Q: What is the starting design, and how does it sit on its target?

A: It is a nanobody against a rhodanese domain-containing protein from Eubacteriales. Every structure and outcome here is computed, and none has been confirmed by experiment.

Q: The target sequence is MREEKLLNYLKTSCHGRENRKSGRELARTLGIHVKDLQKLVKRLRKKKKPIASDQYGYYYAATAAELCDSMDFLQGMADGLMEDIRNMRGSLNSYREKEGEQNG

The starting binder is QVQLVESGGGLVQAGGSLRLSCAASGSIKSILFAGWYRQAPGKQREVVATSVIGGPPDYADSVKGRFTISRDNDKNTVDLQMNNLKPEDTADYYCRAFITLVNGGSSSYWGQGTQVTVSS

Modelled complex:
Amino acid sequence: MREEKLLNYLKTSCHGRENRKSGRELARTLGIHVKDLQKLVKRLRKKKKPIASDQYGYYYAATAAELCDSMDFLQGMADGLMEDIRNMRGSLNSYREKEGEQNG
Amino acid sequence: QVQLVESGGGLVQAGGSLRLSCAASGSIKSILFAGWYRQAPGKQREVVATSVIGGPPDYADSVKGRFTISRDNDKNTVDLQMNNLKPEDTADYYCRAFITLVNGGSSSYWGQGTQVTVSS
């Protein structure tokens, strides 16, 4: 019900990037918390609905190009997380130095 | 790694034709989306033509009936046939593709661009 309301609102009022709305505005319009909105978007995407987003908000993608723009945005966020993991992996060296102190 | 390389740009008289080609190289399983974009000096980059795997092509209104996007999945190329060119078609043209890799994952790639100049 809330999921279907979000989908219909995006299709009718947020169709295309030019009509994107912030997560805060969408949450307010639907009478829900922003964290709940994020969960609903995830469920809609799991159902293969073309729910696009960028740094400014959410919209129903009007074209494949708009959807690809959104996928690039999400990929950029994922790449950042992967870089964080790689950097954290490198910091394991400080614990080898501690083990070297123990041994040596 | 995937690399997209555009070719076929140049100088042409109004009313003329050009064929742009985009060659994708690398460990490609499939090209899910391909598109041609353009950017004129001082303007935002805009979509010109797109092709989603298994779907019909889509075109910007300004080029409908004059431009045709086509794909060769065996050669991993995406071409843009441009007919009845007008001075307002003058721009740098860019190839974009969203590609699934052989060993998993998918990502978007852009070419470096090819310039098209249409003189009156």

Which residues meet?

A: The binder lies against a helical stretch of the target. Its Phe33, in CDR1, rests on target Ala64, Ala65 and Cys68. In CDR3, Arg96 forms salt bridges with target Asp69 and Asp72, leans on Cys68 and hydrogen-bonds to its backbone. Binder Phe98 meets target Met71, and binder Ser108 hydrogen-bonds to Asp72.

Numbering is sequential along each chain. Below, residues numbered 64 to 79 are the target's, and all others are the binder's. Each round mutates the baseline, the best design so far.

Q: Arg96 bridges target Asp69 and Asp72. True or false: Arg96→Glu is predicted to boost affinity.

A: False; predicted affinity falls steeply, and the binder cannot be placed reliably. Glutamate would give up both salt bridges and bring a negative charge to two aspartates, which probably repel it.

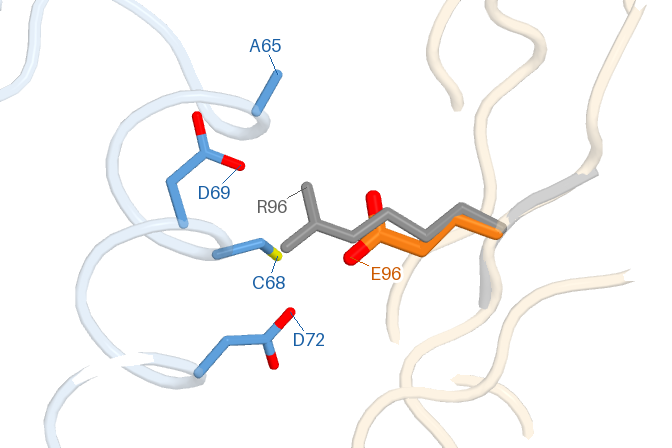
Arg96→Glu is overlaid on the baseline pose near target Cys68, Asp69 and Asp72, with the old side chain gray, the new one orange and target residues blue. Dashes in these pictures mark polar contacts in a single prediction; the text counts only contacts that most of the models share.

Q: Arg96→Gln puts a neutral amide by those aspartates. What is the predicted effect on binding?

A: Decline, and a large one, again with an uncertain pose. Avoiding repulsion is apparently not enough, which suggests this site needs arginine's positive charge or reach.

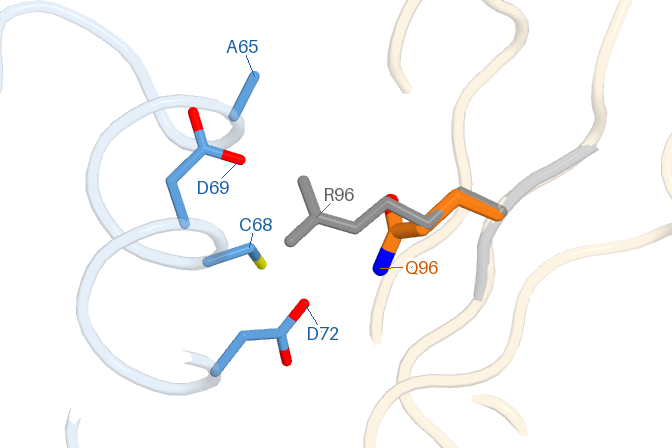
Arg96→Gln is overlaid on the baseline pose near target Cys68, Asp69 and Asp72.

Q: Thr50, in CDR2, has no lasting target contact. Does Thr50→Val gain or lose predicted affinity?

A: It loses predicted affinity, and the pose becomes unreliable. Valine trades a hydroxyl for a methyl at similar size, but the contacts do not explain why that matters.

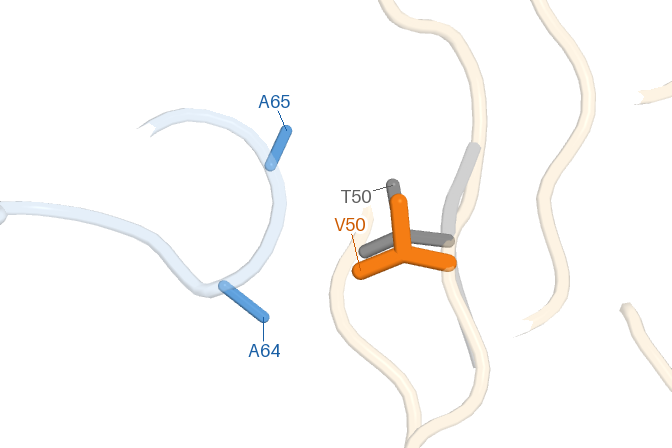
Thr50→Val is shown with target Ala64 and Ala65.

Q: Phe33 covers target Ala64, Ala65 and Cys68, Arg96 holds the aspartates, and Ser107 in CDR3 grazes Gln75. True or false: Phe33→Leu, Arg96→Tyr and Ser107→Ile together raise predicted affinity.

A: False; it drops sharply, with no dependable pose. Losing arginine could be enough, given the earlier rounds, though the three effects cannot be separated.

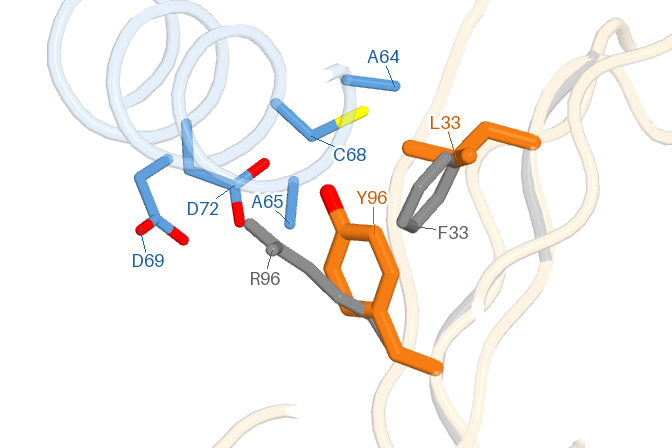
Arg96→Tyr and Phe33→Leu are overlaid on the baseline pose near target Ala64, Cys68, Asp69 and Asp72.

Q: At the same three positions, what verdict describes the prediction for Phe33→Tyr, Arg96→Gln and Ser107→Glu?

A: Decline. It is severe, and the placement is uncertain. Arg96→Gln does great damage alone, so this says little about its companions.

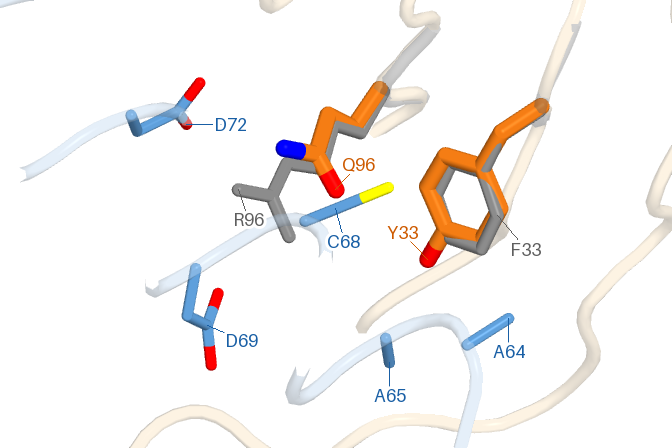
Arg96→Gln and Phe33→Tyr are overlaid on the baseline pose near target Ala64, Cys68, Asp69 and Asp72.

Q: Phe33 and Phe98 meet the target's alanines, Cys68 and Met71, while Asp58 in CDR2 has no steady contact. Is predicted affinity gained or lost with Phe33→Leu, Asp58→Thr and Phe98→Ile?

A: Much is lost, and no convincing pose emerges. Isoleucine may cover Met71 less well than a ring does, but no mutation is isolated here.

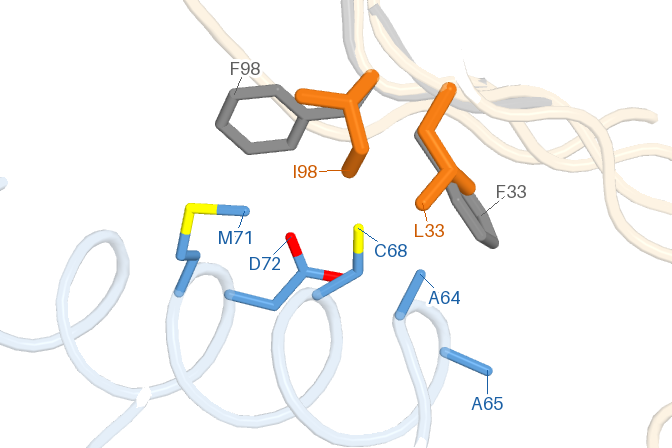
Phe33→Leu and Phe98→Ile are overlaid on the baseline pose near target Ala64, Cys68 and Met71.

Q: Asp58 makes no regular contact, Ser106 in CDR3 brushes target Gln75, and Ser108 bonds to Asp72. True or false: Asp58→Thr, Ser106→Leu and Ser108→Arg should boost modelled affinity.

A: False; modelled affinity plunges, and the pose is doubtful. Arginine might seem suited to Asp72, but replacing two small serines with bulky residues may crowd the loop.

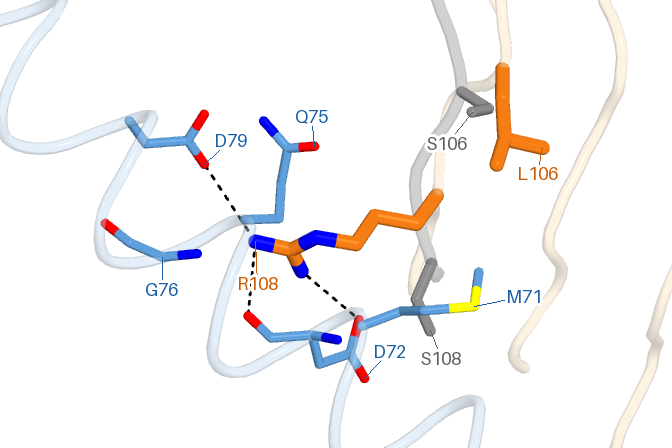
Ser108→Arg and Ser106→Leu are shown with target Met71, Asp72, Gln75 and Asp79.

Q: Phe33→Ser and Ser108→Asp alter the contact with the target's alanines and the bond to Asp72. What is the prediction?

A: Decline, by a wide margin and without a trustworthy pose. Serine offers little nonpolar surface, and aspartate would face a like charge; either could be responsible.

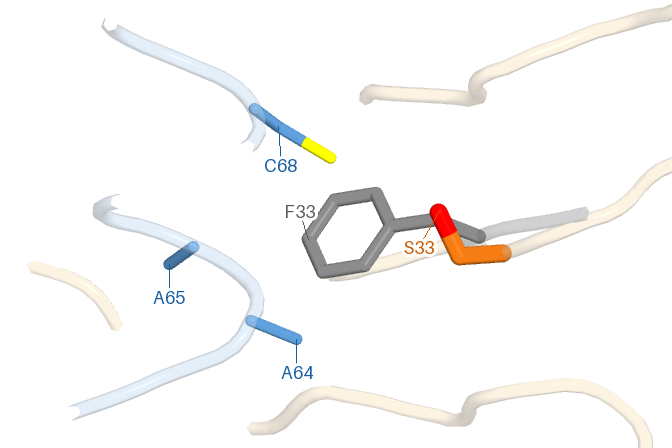
Phe33→Ser is overlaid on the baseline pose near target Ala64, Ala65 and Cys68.

Q: Phe33 lies over the alanines and Cys68, and Ser107 skims Gln75. Do Phe33→Tyr and Ser107→Asp gain or lose predicted affinity?

A: They lose it heavily, and the binder's position is unresolved. The added hydroxyl may suit the nonpolar patch poorly, or the added acid may clash with this aspartate-rich helix.

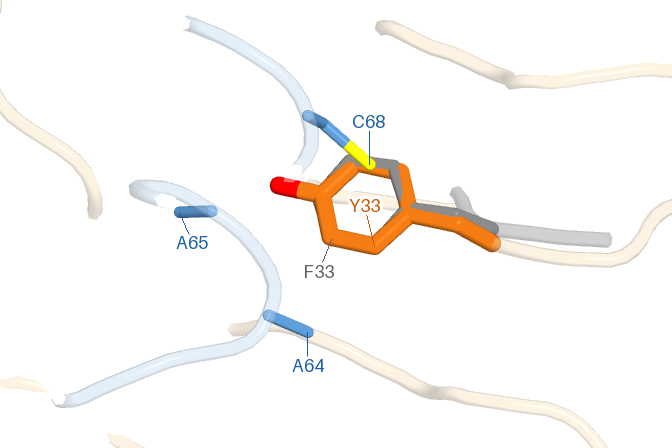
Phe33→Tyr is shown with target Ala64, Ala65 and Cys68.

Q: Ala34, in CDR1, has no steady target contact. True or false: Ala34→Met is expected to boost affinity.

A: True, predicted affinity goes up, and Met34 joins the baseline. It makes no steady contact either, but Ser107 now rests against target Gln75, and the backbone of Ser108 bonds to Asp72. Methionine may fill space within the binder and so help position CDR3.

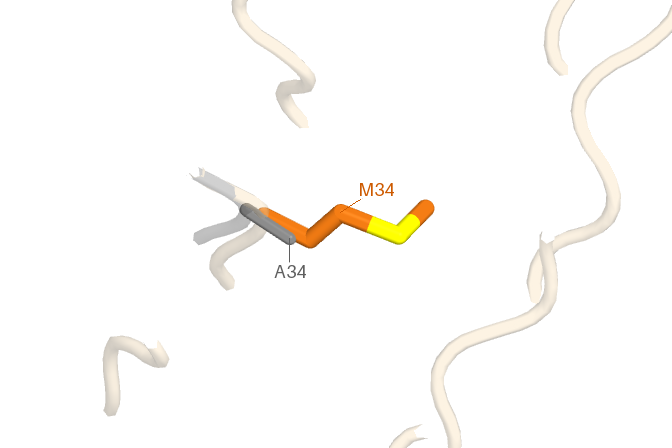
Ala34→Met is shown, with no target residue close enough to draw.

Q: Phe33 touches target Ala64, Ala65 and Cys68, while Pro56 in CDR2 has no consistent contact. Which word fits the prediction for Phe33→Leu with Pro56→Thr?

A: Improvement, and both are carried forward. Leu33 keeps Ala64 and Cys68, and Thr56 still has no steady contact. Arg96 gains a hydrogen bond to the backbone of Ala65, and Phe98 now reaches Asp72.

The smaller leucine may let the binder settle differently, though the credit belongs to the pair. Its presence in two earlier losses suggests that their other mutations, or the older baseline, mattered.

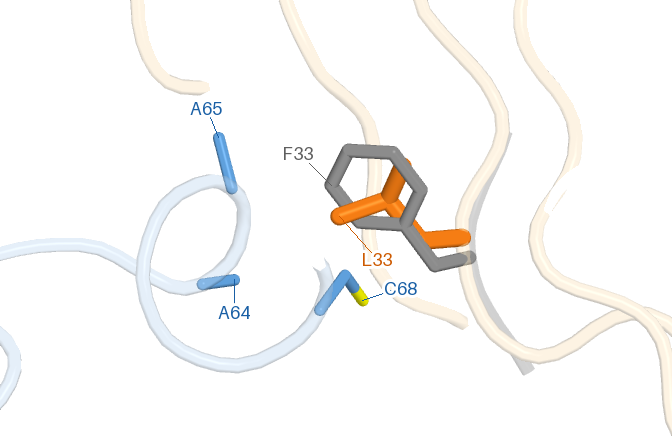
Phe33→Leu is shown with target Ala64, Ala65 and Cys68.

Q: Arg96 holds both aspartates, Cys68 and the Ala65 backbone, and Ser106's backbone now bonds to target Gln75. Do Arg96→Phe and Ser106→Gln gain or lose predicted affinity?

A: They lose a great deal, leaving no credible pose. Phenylalanine can make neither salt bridges nor side-chain hydrogen bonds, a likely cause, although Gln106 may contribute.

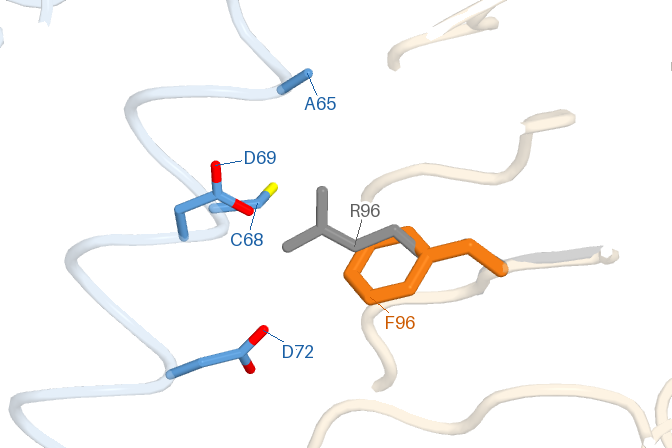
Arg96→Phe is overlaid on the baseline pose near target Ala65, Cys68, Asp69 and Asp72.

Q: In CDR3, Phe98 contacts target Cys68, Met71 and Asp72, Gly105 grazes Gln75, and Ser107 lightly meets Asp72 and Gln75. True or false: Phe98→Tyr, Gly105→Ile and Ser107→Arg boost predicted affinity.

A: True, it rises, and all three enter the baseline. Tyr98 keeps the ring's contacts, Ile105 and Arg107 lie against Gln75, and Arg107 forms a salt bridge with target Asp79. Ser106 loses its backbone bond. The longer side chains plausibly extend the grip along the helix, though their individual shares are unknown.

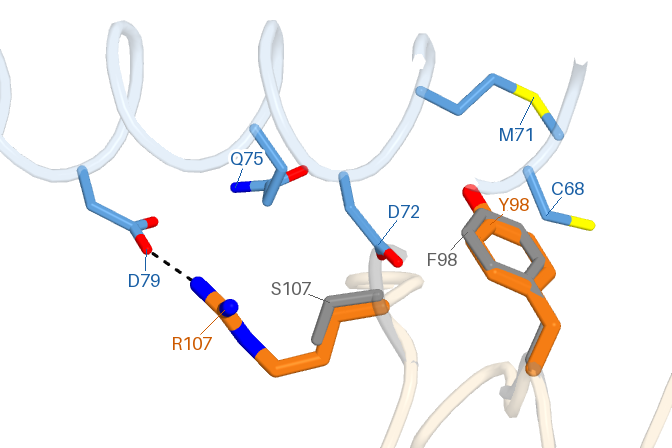
Phe98→Tyr and Ser107→Arg are shown with target Cys68, Met71, Asp72, Gln75 and Asp79.

Q: Ser108 bonds to target Asp72 through both backbone and side chain. What is predicted for Ser108→His?

A: Decline, a steep one. Histidine presses against Cys68 and Asp72 but makes neither bond. Arg96 loses its Asp72 salt bridge and Ala65 bond, and Tyr98 loses touch with Asp72. The ring seems too large for this closely shared site.

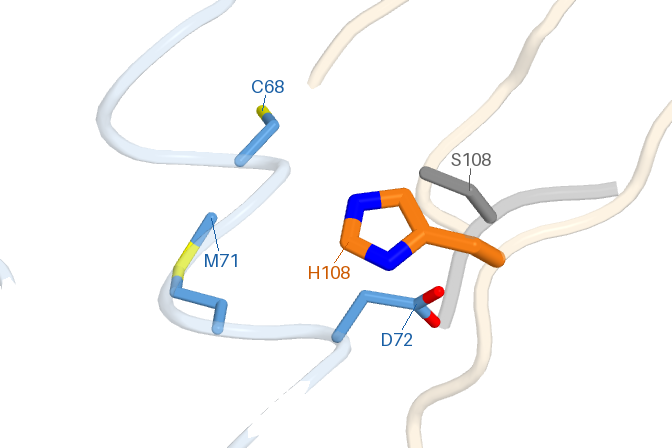
Ser108→His is shown with target Cys68, Met71 and Asp72.

Q: Leu33 covers target Ala64 and Cys68, and Tyr98 covers Cys68, Met71 and Asp72. Do Leu33→Asn and Tyr98→Gly gain or lose predicted affinity?

A: They lose badly, and the pose cannot be trusted. Together they strip away much of the binder's nonpolar contact surface, which probably explains it.

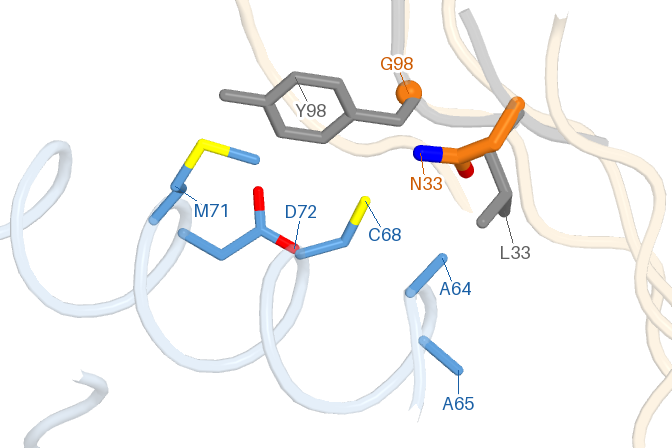
Leu33→Asn and Tyr98→Gly are overlaid on the baseline pose near target Ala64, Cys68 and Met71.

Q: Ser106 now only brushes target Gln75. True or false: Ser106→Gly boosts predicted affinity.

A: False; it stays about level, and the baseline keeps serine. Glycine also just brushes Gln75, while binder Val52 picks up a contact with Ala64. The serine side chain appears dispensable.

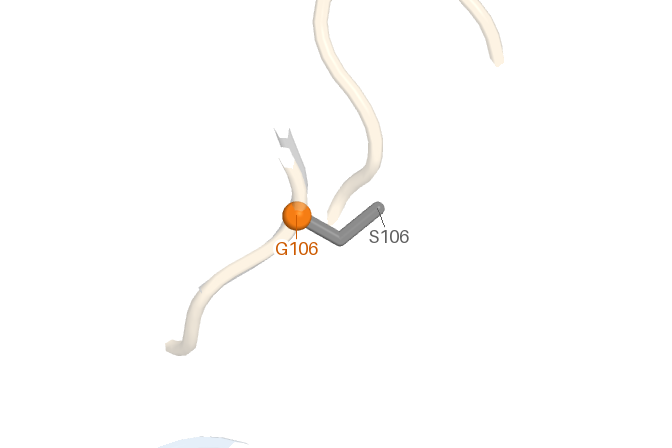
Ser106→Gly is shown, with no target residue close enough to draw.

Q: At that same lightly touching position, what word describes the prediction for Ser106→Val?

A: Decline, and a large one. Valine still only skims Gln75, but Arg96 loses its bond to the Ala65 backbone. Direct contacts explain little here; perhaps the loop's shape accommodates small residues but not a branched one.

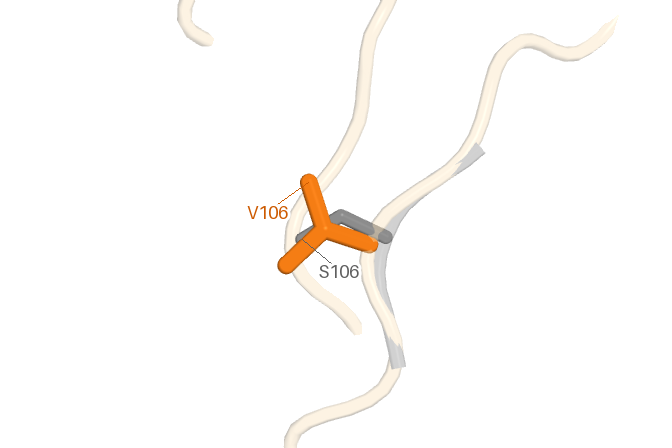
Ser106→Val is shown, with no target residue close enough to draw.

Q: Ser106 grazes target Gln75, and Ser108 bonds twice to Asp72. Is predicted affinity gained or lost with Ser106→Gly and Ser108→Asp?

A: It is lost, by a lot. Asp108 sits against the like charge of Asp72 without either bond, and Arg96 and Tyr98 both lose their hold on Asp72. Since Gly106 alone is about neutral, the aspartate is the likely cause.

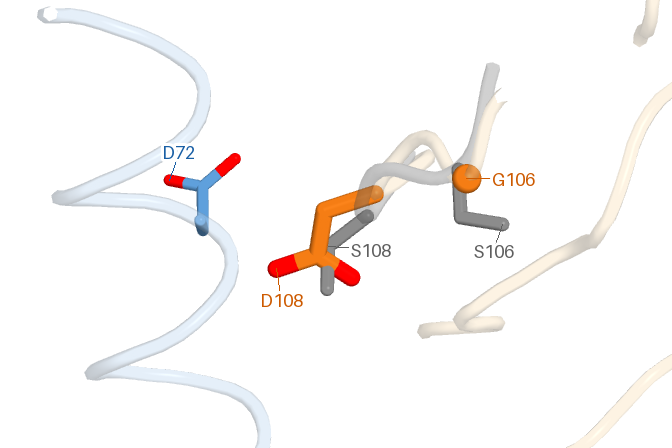
Ser108→Asp and Ser106→Gly are shown with target Asp72.

Q: Leu33 meets target Ala64 and Cys68, while Arg107 meets Gln75 and bridges Asp79. True or false: Leu33→Ile and Arg107→Phe boost predicted affinity.

A: False; it falls sharply. Ile33 keeps only Cys68, and Phe107 touches Asp72 and Gln75 but cannot bridge Asp79. Binder Val47 gains a contact with Ala65, yet Arg96 loses its bond there and Tyr98 loses Asp72. Both the lost charge and the altered shape could contribute.

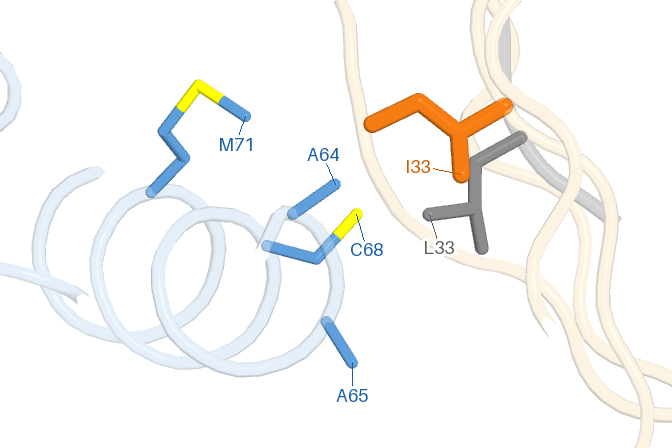
Leu33→Ile is shown with target Ala64, Ala65, Cys68 and Met71.

Q: Which design is best overall?

A: The one combining Phe33→Leu, Ala34→Met, Pro56→Thr, Phe98→Tyr, Gly105→Ile and Ser107→Arg. It is predicted to bind far better than the start, with a confidently modelled interface.

Its sequence is QVQLVESGGGLVQAGGSLRLSCAASGSIKSILLMGWYRQAPGKQREVVATSVIGGTPDYADSVKGRFTISRDNDKNTVDLQMNNLKPEDTADYYCRAYITLVNGISRSYWGQGTQVTVSS

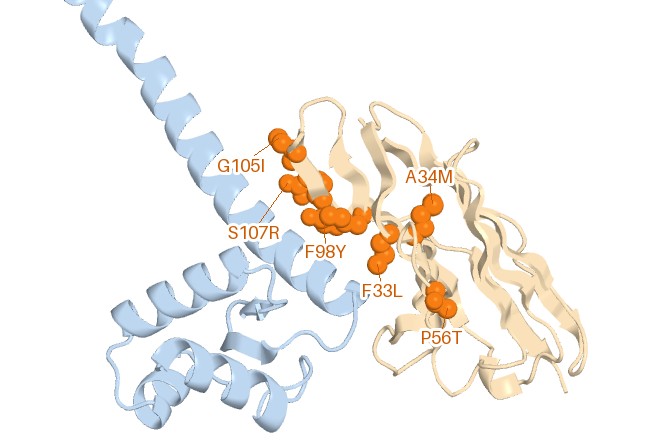
The whole final complex has the target in pale blue, the binder in pale orange and the side chains that differ from the start as orange spheres.

Q: What does this target want from a binder?

A: The predictions favor positive charge facing its aspartates and nonpolar cover beside them. Binder Arg96 is central, pairing with target Asp69 and Asp72, and every variant replacing it fares far worse. Small, hydrogen-bonding Ser108 supports it at Asp72.

They also favor leucine at binder position 33 over target Ala64 and Cys68, and an aromatic ring at 98 over Cys68 and Met71. Farther along, Ile105 and Arg107 cover Gln75, and the arginine reaches Asp79, though the evidence for these four positions comes from combined mutations. Met34 seems to help indirectly.

The predictions argue against acids near the target's aspartates, bulk at 108, anything larger than serine at 106, valine at 50, and stripping the nonpolar side chains from 33 and 98.